Target, small ribosomal subunit protein uS17m from Schizosaccharomyces (possibly one domain of it): MKLNYVGIVISRAMPKTAKVRVAKEKFHPVVKKYVTQYQNYMVQDDLNCNVGDAVTIQPCRPRSATKRFEIIKILSTANRMSPASEISKE

Starting nanobody, numbered sequentially rather than by an antibody scheme: QVQLQESGGGLVQPGGSLRLSCAASGSDFSRVFLGWYRQAPGKQREPVAISISEGSTMYAEPVKGRFTISRDNAQNKVYLQMNSLKPEDTAVYYCWLLDYIRASESWGQGTQVTVSS

This is the structural model for those sequences.
Amino acid sequence: MKLNYVGIVISRAMPKTAKVRVAKEKFHPVVKKYVTQYQNYMVQDDLNCNVGDAVTIQPCRPRSATKRFEIIKILSTANRMSPASEISKE
Amino acid sequence: QVQLQESGGGLVQPGGSLRLSCAASGSDFSRVFLGWYRQAPGKQREPVAISISEGSTMYAEPVKGRFTISRDNAQNKVYLQMNSLKPEDTAVYYCWLLDYIRASESWGQGTQVTVSS
């Protein structure tokens, strides 16, 4: 079973830690179709990714209470991106 | 496999607006990340805007407040509305698609945007 996910780095508030928004497929038993679900993961970032980078993550040994995934590959790189909603503060 | 075709580029004066569009064939937009990148002469290709989903978007700092990415999954199109254009926005703009199941990228051929007085 593959446990690797693809996502976009949406924040890097702490050292060597990135928040990655991951797209997953899930079978919906009512509609009887696969649908996309999104989930945010706090991941170990030893590659020093930028916000906006597309990355592949995989399970790793727990690095903290919440950090159980690590970035293994940068698929695309981006400079200085942020979610539109995070900028619309007040 | 997936083919992307940009349109809407052209020559515009500073302060003007353009709307880029990108049509895809060979894939379903409901299961991909979409975006726009640009490459100015002598520079590296850089990201401009990414659509993670219909309600989740990200922008490069130089374009925030001026550019808006949107997608139409039913028609397999993604758009970039570019307002308040500056000479610094001159570049070839590329449509970008990432199939997050296969972890594979697709790129368009590019459309030229020139902002000049």
């Amino acid at each position: 079973m593959k446990l690797n996910y693809v996502g976009i780095v949406i924040s890097r508030a702490m050292p060597k830690t990135a928040k990655v928004r991951v797209a997953k497929e899930k079978f919906h038993p009512v509609v009887k179709k696969y649908v996309t679900q999104y989930q945010n993961y706090m991941v170990q970032d030893d590659l020093n990714c930028n916000v906006g980078d597309a990355v592949t993550i995989q399970p790793c040994r727990p690095r903290s209470a919440t950090k159980r995934f690590e970035i293994i590959k940068i698929l695309s790189t981006a400079n200085r991106m942020s979610p539109a909603s995070e900028i619309s503060k007040e | 496999q997936v083919q992307l075709q940009e349109s809407g580029g052209g020559l515009v004066q500073p302060g003007g607006s353009l709307r880029l569009s990108c049509a895809a064939s060979g894939s379903d937009f409901s299961r991909v990340f979409l975006g726009w990148y640009r490459q100015a002469p002598g520079k590296q290709r850089e990201p401009v805007a990414i659509s993670i989903s219909e309600g989740s978007t990200m922008y490069a700092e130089p374009v925030k407040g001026r550019f808006t990415i949107s997608r139409d999954n039913a028609q397999n199109k993604v758009y970039l509305q570019m307002n308040s254009l500056k000479p610094e926005d001159t570049a070839v703009y590329y449509c970008w698609l990432l199939d997050y199941i296969r972890a594979s990228e697709s790129w368009g051929q590019g459309t030229q945007v020139t902002v000049s007085s």

The site lay mainly on the target's β-strands. Binder F33 covered target V6, G7, I8 and A23, with binder I52 and Y100 on either side. Binder R31 formed a salt bridge with target E25, while binder W96 and L98 met target A54, L75 and S76. All structures and binding outcomes here were computed, and none was measured. Each design was compared with its parent, the best design up to that point.

## Design 1

F33Y with I50M was predicted to diminish binding. In the parent, F33 in CDR1 sat on a nonpolar patch, and I50 in CDR2 touched target G52 and M81. The variant could not be placed reliably, so its contacts offered no explanation.

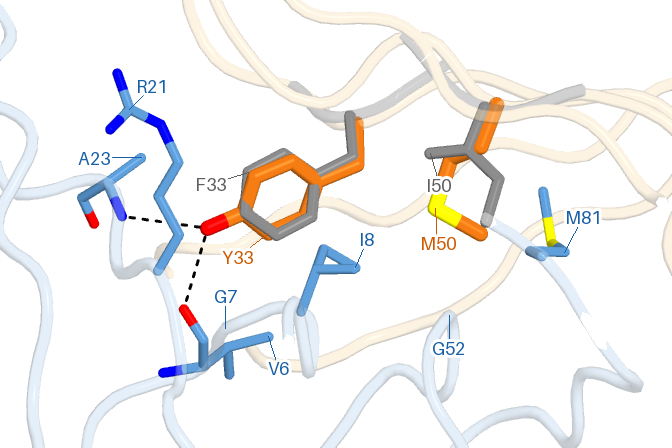
F33Y and I50M near target I8, A23 and M81, with old side chains gray, new ones orange and target residues blue. The close-ups each come from a single predicted structure, whose polar contacts are dashed; the text counts only contacts that most of the models share.

## Design 2

Predicted affinity decreased with F33L and Y100W. Both original rings had touched target V6 and A23, and Y100 in CDR3 had hydrogen-bonded to target T36. No dependable binding geometry emerged, leaving the effect of each substitution unresolved.

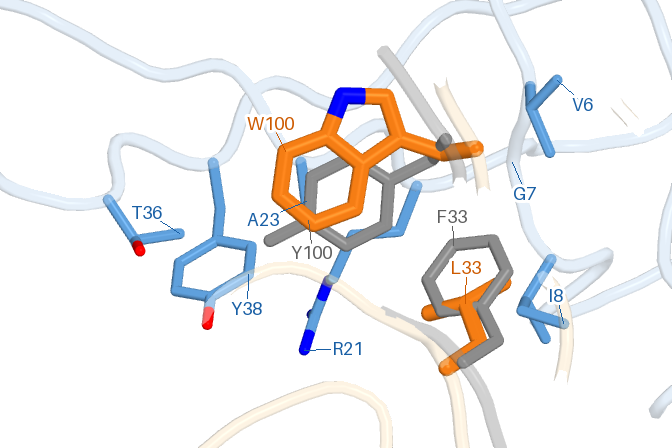
F33L and Y100W beside target V6, A23 and T36.

## Design 3

S56D and E105S were expected to enhance affinity, and this design became the parent. In CDR2, S56 had only grazed target R21, whereas aspartate formed a salt bridge with it. In CDR3, position 105 traded a hydrogen bond to target S76 for one to the target L75 backbone. Binder S30 lost its backbone hydrogen bond to target T36. The new charge pair plausibly helped, though its effect was not isolated.

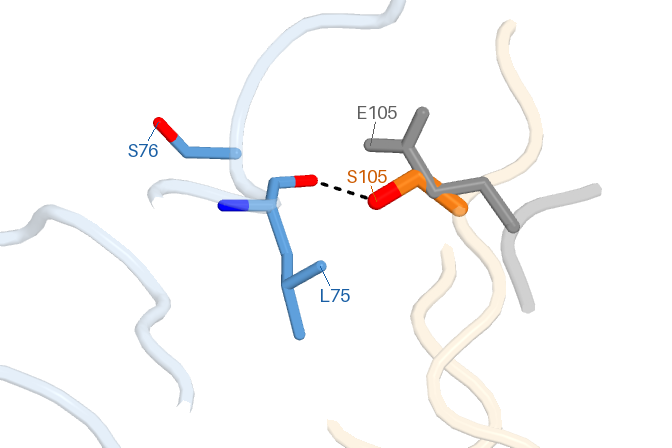
E105S beside target L75 and S76.

## Design 4

Combining F33W with W96T was expected to reduce affinity. The larger ring at 33 left target V6 and reached target R21, V22 and Y38. Threonine at 96 kept no steady contact where tryptophan had covered target A54 and S76. Binder Y37 and P47 gained contacts with target G52, but binder R31, I52 and L98 each lost packing, suggesting a poorer overall fit.

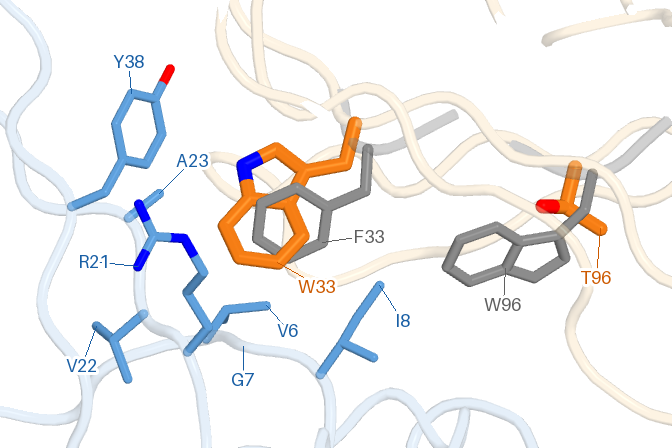
F33W and W96T with target V6, R21, V22 and Y38.

## Design 5

With M58W and Y100M, predicted affinity decreased. Binder position 58 moved from target I8 and I10 to target V51 as the nanobody shifted. Methionine at 100 retained target A23 but gave up target V6 and the hydrogen bond to target T36. New framework contacts with target G52 apparently did not compensate.

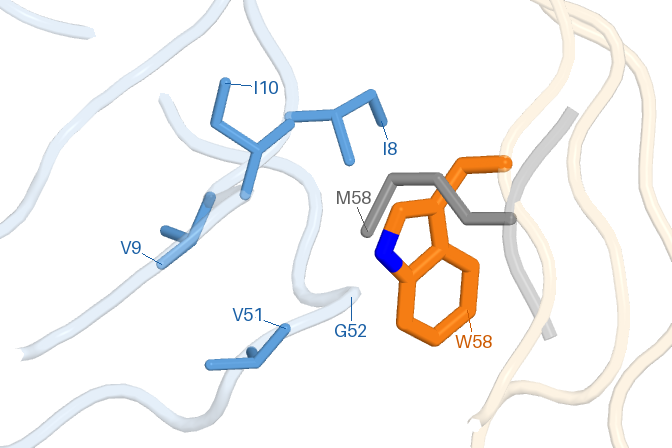
M58W among target I8, I10 and V51.

## Design 6

F33W paired with S53A was predicted to diminish binding. Alanine at 53 still rested against target Y38, while tryptophan again left target V6 for target R21, V22 and Y38. The binder moved, losing packing from R31, I52 and W96. The recurring pattern suggested that tryptophan was too bulky at 33.

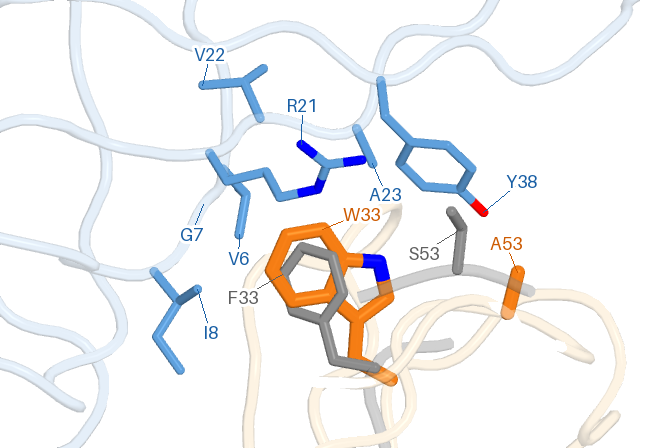
F33W and S53A near target V6, R21 and Y38.

## Design 7

Predicted affinity decreased sharply with F33Y and Y100L. These added a hydroxyl to a ring facing nonpolar surface and removed the one that bonded to target T36. Either could have been costly, but the modelled complex was too uncertain to show why.

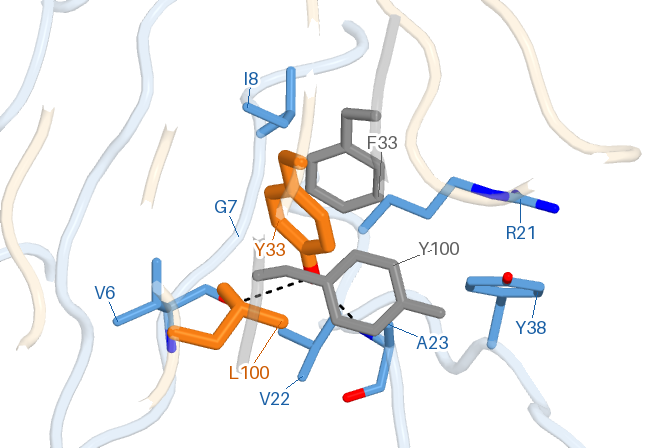
F33Y and Y100L with target V6, I8 and A23.

## Design 8

Y100W with S105N was predicted to boost binding, and both were carried forward. Tryptophan gave up tyrosine's hydrogen bond but lay against target K24, E25 and T36 as well as V6 and A23. Asparagine kept the bond to the target L75 backbone. As the binder shifted, its S30 backbone bonded to target T36 again, and its P47 replaced its W107 against target A78.

Broader packing probably outweighed the lost bond. Design 2 had also contained Y100W, which cast suspicion on F33L there, although the parents differed.

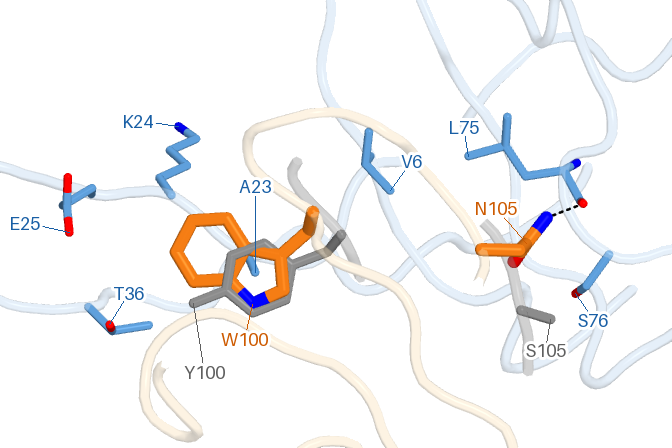
Y100W and S105N with target K24, E25, T36 and L75.

## Design 9

W100D and I101W were expected to reduce affinity greatly. Aspartate replaced all of tryptophan's packing with a backbone hydrogen bond to target K2. The new W101 only brushed that lysine, whereas I101 had rested on target E25. Binder W96 and A103 also lost contacts. A small, negative side chain seemed ill suited to a partly nonpolar surface beside a glutamate.

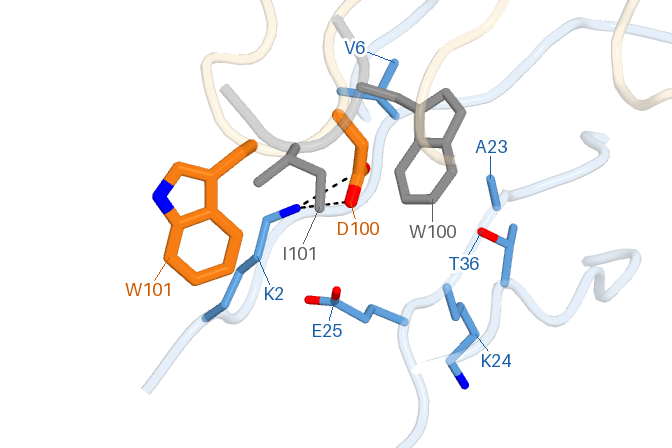
W100D and I101W near target K2, V6 and E25.

## Design 10

I52V with W96V brought a large decrease in predicted affinity. Valine at 52 kept target Y38 but no longer reached target I8 or R21, and valine at 96 fell away from target A54 and S76. Both side chains remained hydrophobic, so lost reach was the likely problem.

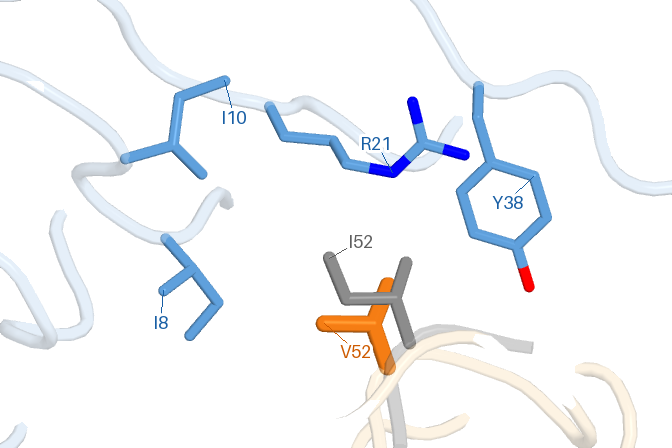
I52V among target I8, R21 and Y38.

## Design 11

R31Y and W100Y were predicted to diminish binding. Tyrosine at 31 touched target Y34 and hydrogen-bonded to target E25, but the salt bridge was gone. Tyrosine at 100 regained its bond to target T36 while losing target K24 and E25. Binder S30, I50 and A103 lost contacts too. The new hydrogen bonds apparently could not replace charge pairing and broad packing.

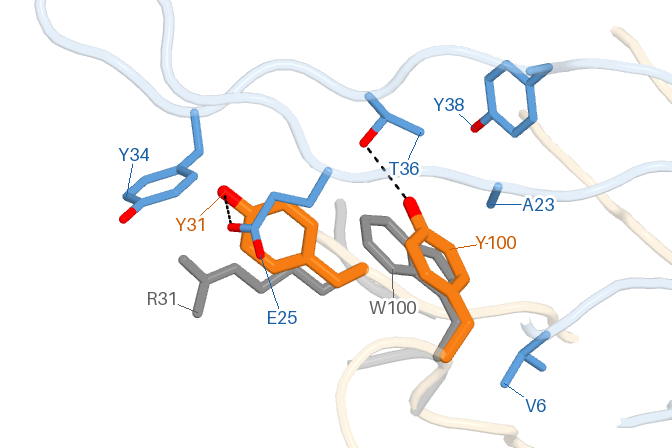
R31Y and W100Y near target E25, Y34 and T36, with the old binder overlaid on the new pose.

## Design 12

Predicted affinity increased with R31K and I101L, making this design the parent. Lysine preserved the packing and salt bridge with target E25, and leucine leaned on the same glutamate as isoleucine had. The unchanged contacts did not explain the gain.

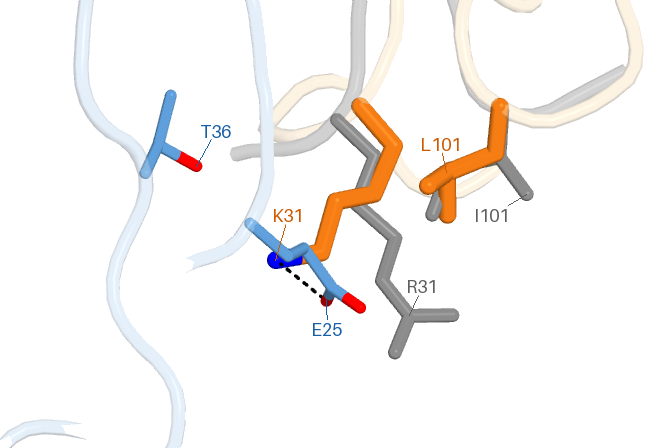
R31K and I101L beside target E25 and T36.

## Design 13

D56Q with A103Q was expected to reduce affinity. Glutamine at 56 still lay against target R21, but a hydrogen bond replaced the salt bridge. Position 103 went from glancing contacts to packing against target V6. Together with design 3, this suggested that negative charge at 56 mattered.

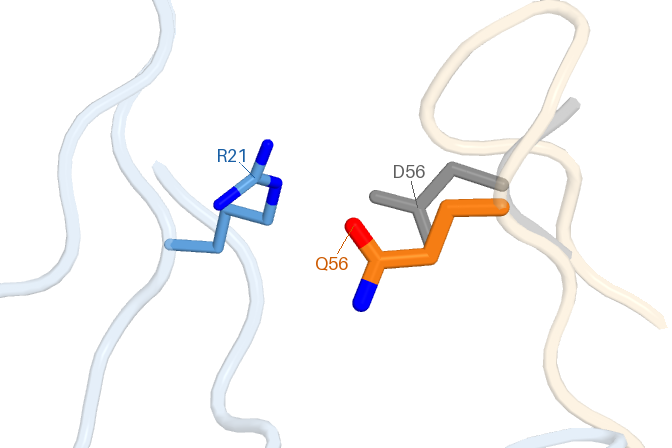
D56Q beside target R21.

## Design 14

After S30D and W100Y, predicted affinity decreased. Position 30 lost its backbone hydrogen bond to target T36 and scarcely met it. Tyrosine at 100 bonded to that threonine but again left target K24 and E25. Either loss could have contributed.

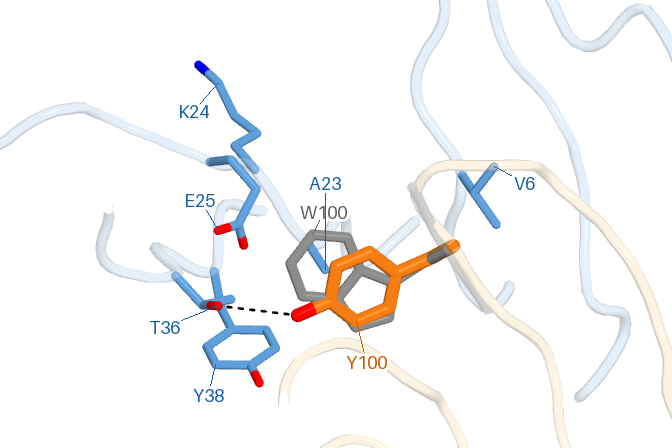
W100Y with target K24, E25 and T36.

## Design 15

M58I and W100I were predicted to diminish binding. M58 had spanned target I10, M81, S82 and P83, of which isoleucine kept only I10. At 100, only target A23 remained in contact. The binder shifted, and its P47 left target A78. The shorter, branched side chains seemed unable to cover either surface.

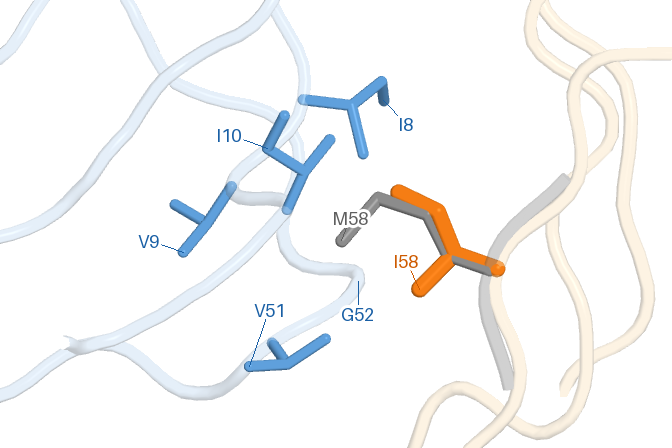
M58I near target I8, I10 and V51, with the old binder overlaid on the new pose.

## Design 16

W100Y with N105D was expected to reduce affinity substantially. Tyrosine hydrogen-bonded to target T36, but its packing shrank to target V6 and A23. Aspartate lost the bond to the target L75 backbone, and binder S30 and Y37 lost hydrogen bonds as well. Serine and asparagine side chains can donate a hydrogen bond, whereas charged aspartate and glutamate cannot, which may explain the pattern at 105.

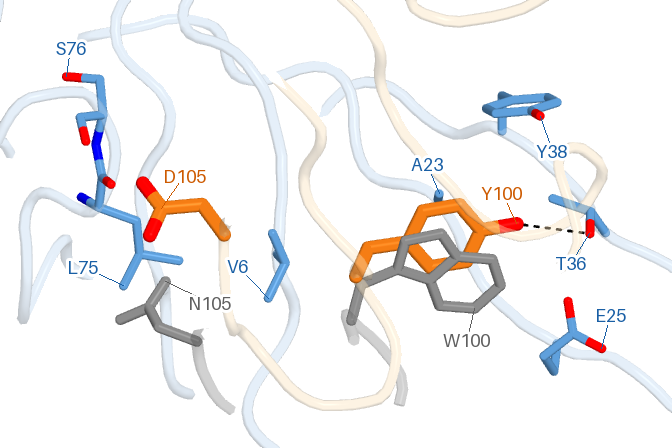
W100Y and N105D with target V6, T36, L75 and S76.

## What the predictions favored

Design 12 was the best overall, carrying R31K, S56D, Y100W, I101L and E105N relative to the start. Its predicted binding was far better than the starting nanobody's, and its interface was modelled with moderate confidence.

Final sequence: QVQLQESGGGLVQPGGSLRLSCAASGSDFSKVFLGWYRQAPGKQREPVAISISEGDTMYAEPVKGRFTISRDNAQNKVYLQMNSLKPEDTAVYYCWLLDWLRASNSWGQGTQVTVSS

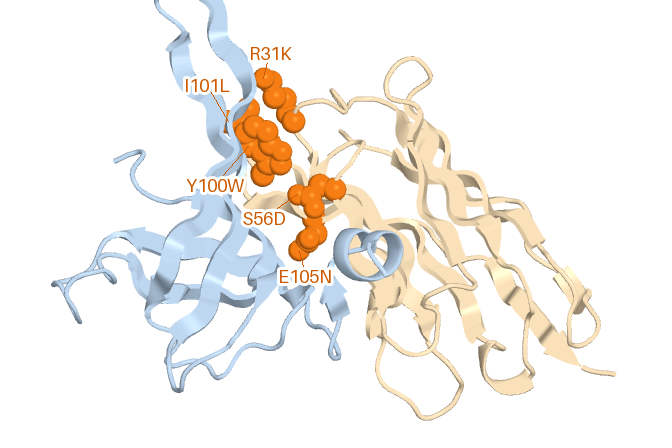
The final complex, with the target pale blue, the binder pale orange and side chains that differ from the start as orange spheres.

Substitutions came in pairs, so preferences at single positions remained inferences. The predictions favored a hydrophobic binder core: phenylalanine at 33 over target V6 to I8, tryptophans at 96 and 100, and the reach of I52 and M58. Around it, they favored a positive residue at 31 and an aliphatic one at 101 against target E25, a negative residue at 56 against target R21, and a neutral hydrogen-bond donor at 105 facing the target L75 backbone. Binder T57, Y59, E61 and K64 also engaged the target's S82 to I87 stretch, but were never varied.

Predicted binding suffered in designs that replaced binder F33, shortened the side chains at 52, 58, 96 or 100, put tryptophan at 58, removed the charge at 31 or 56, or placed aspartate at 30, 100 or 105.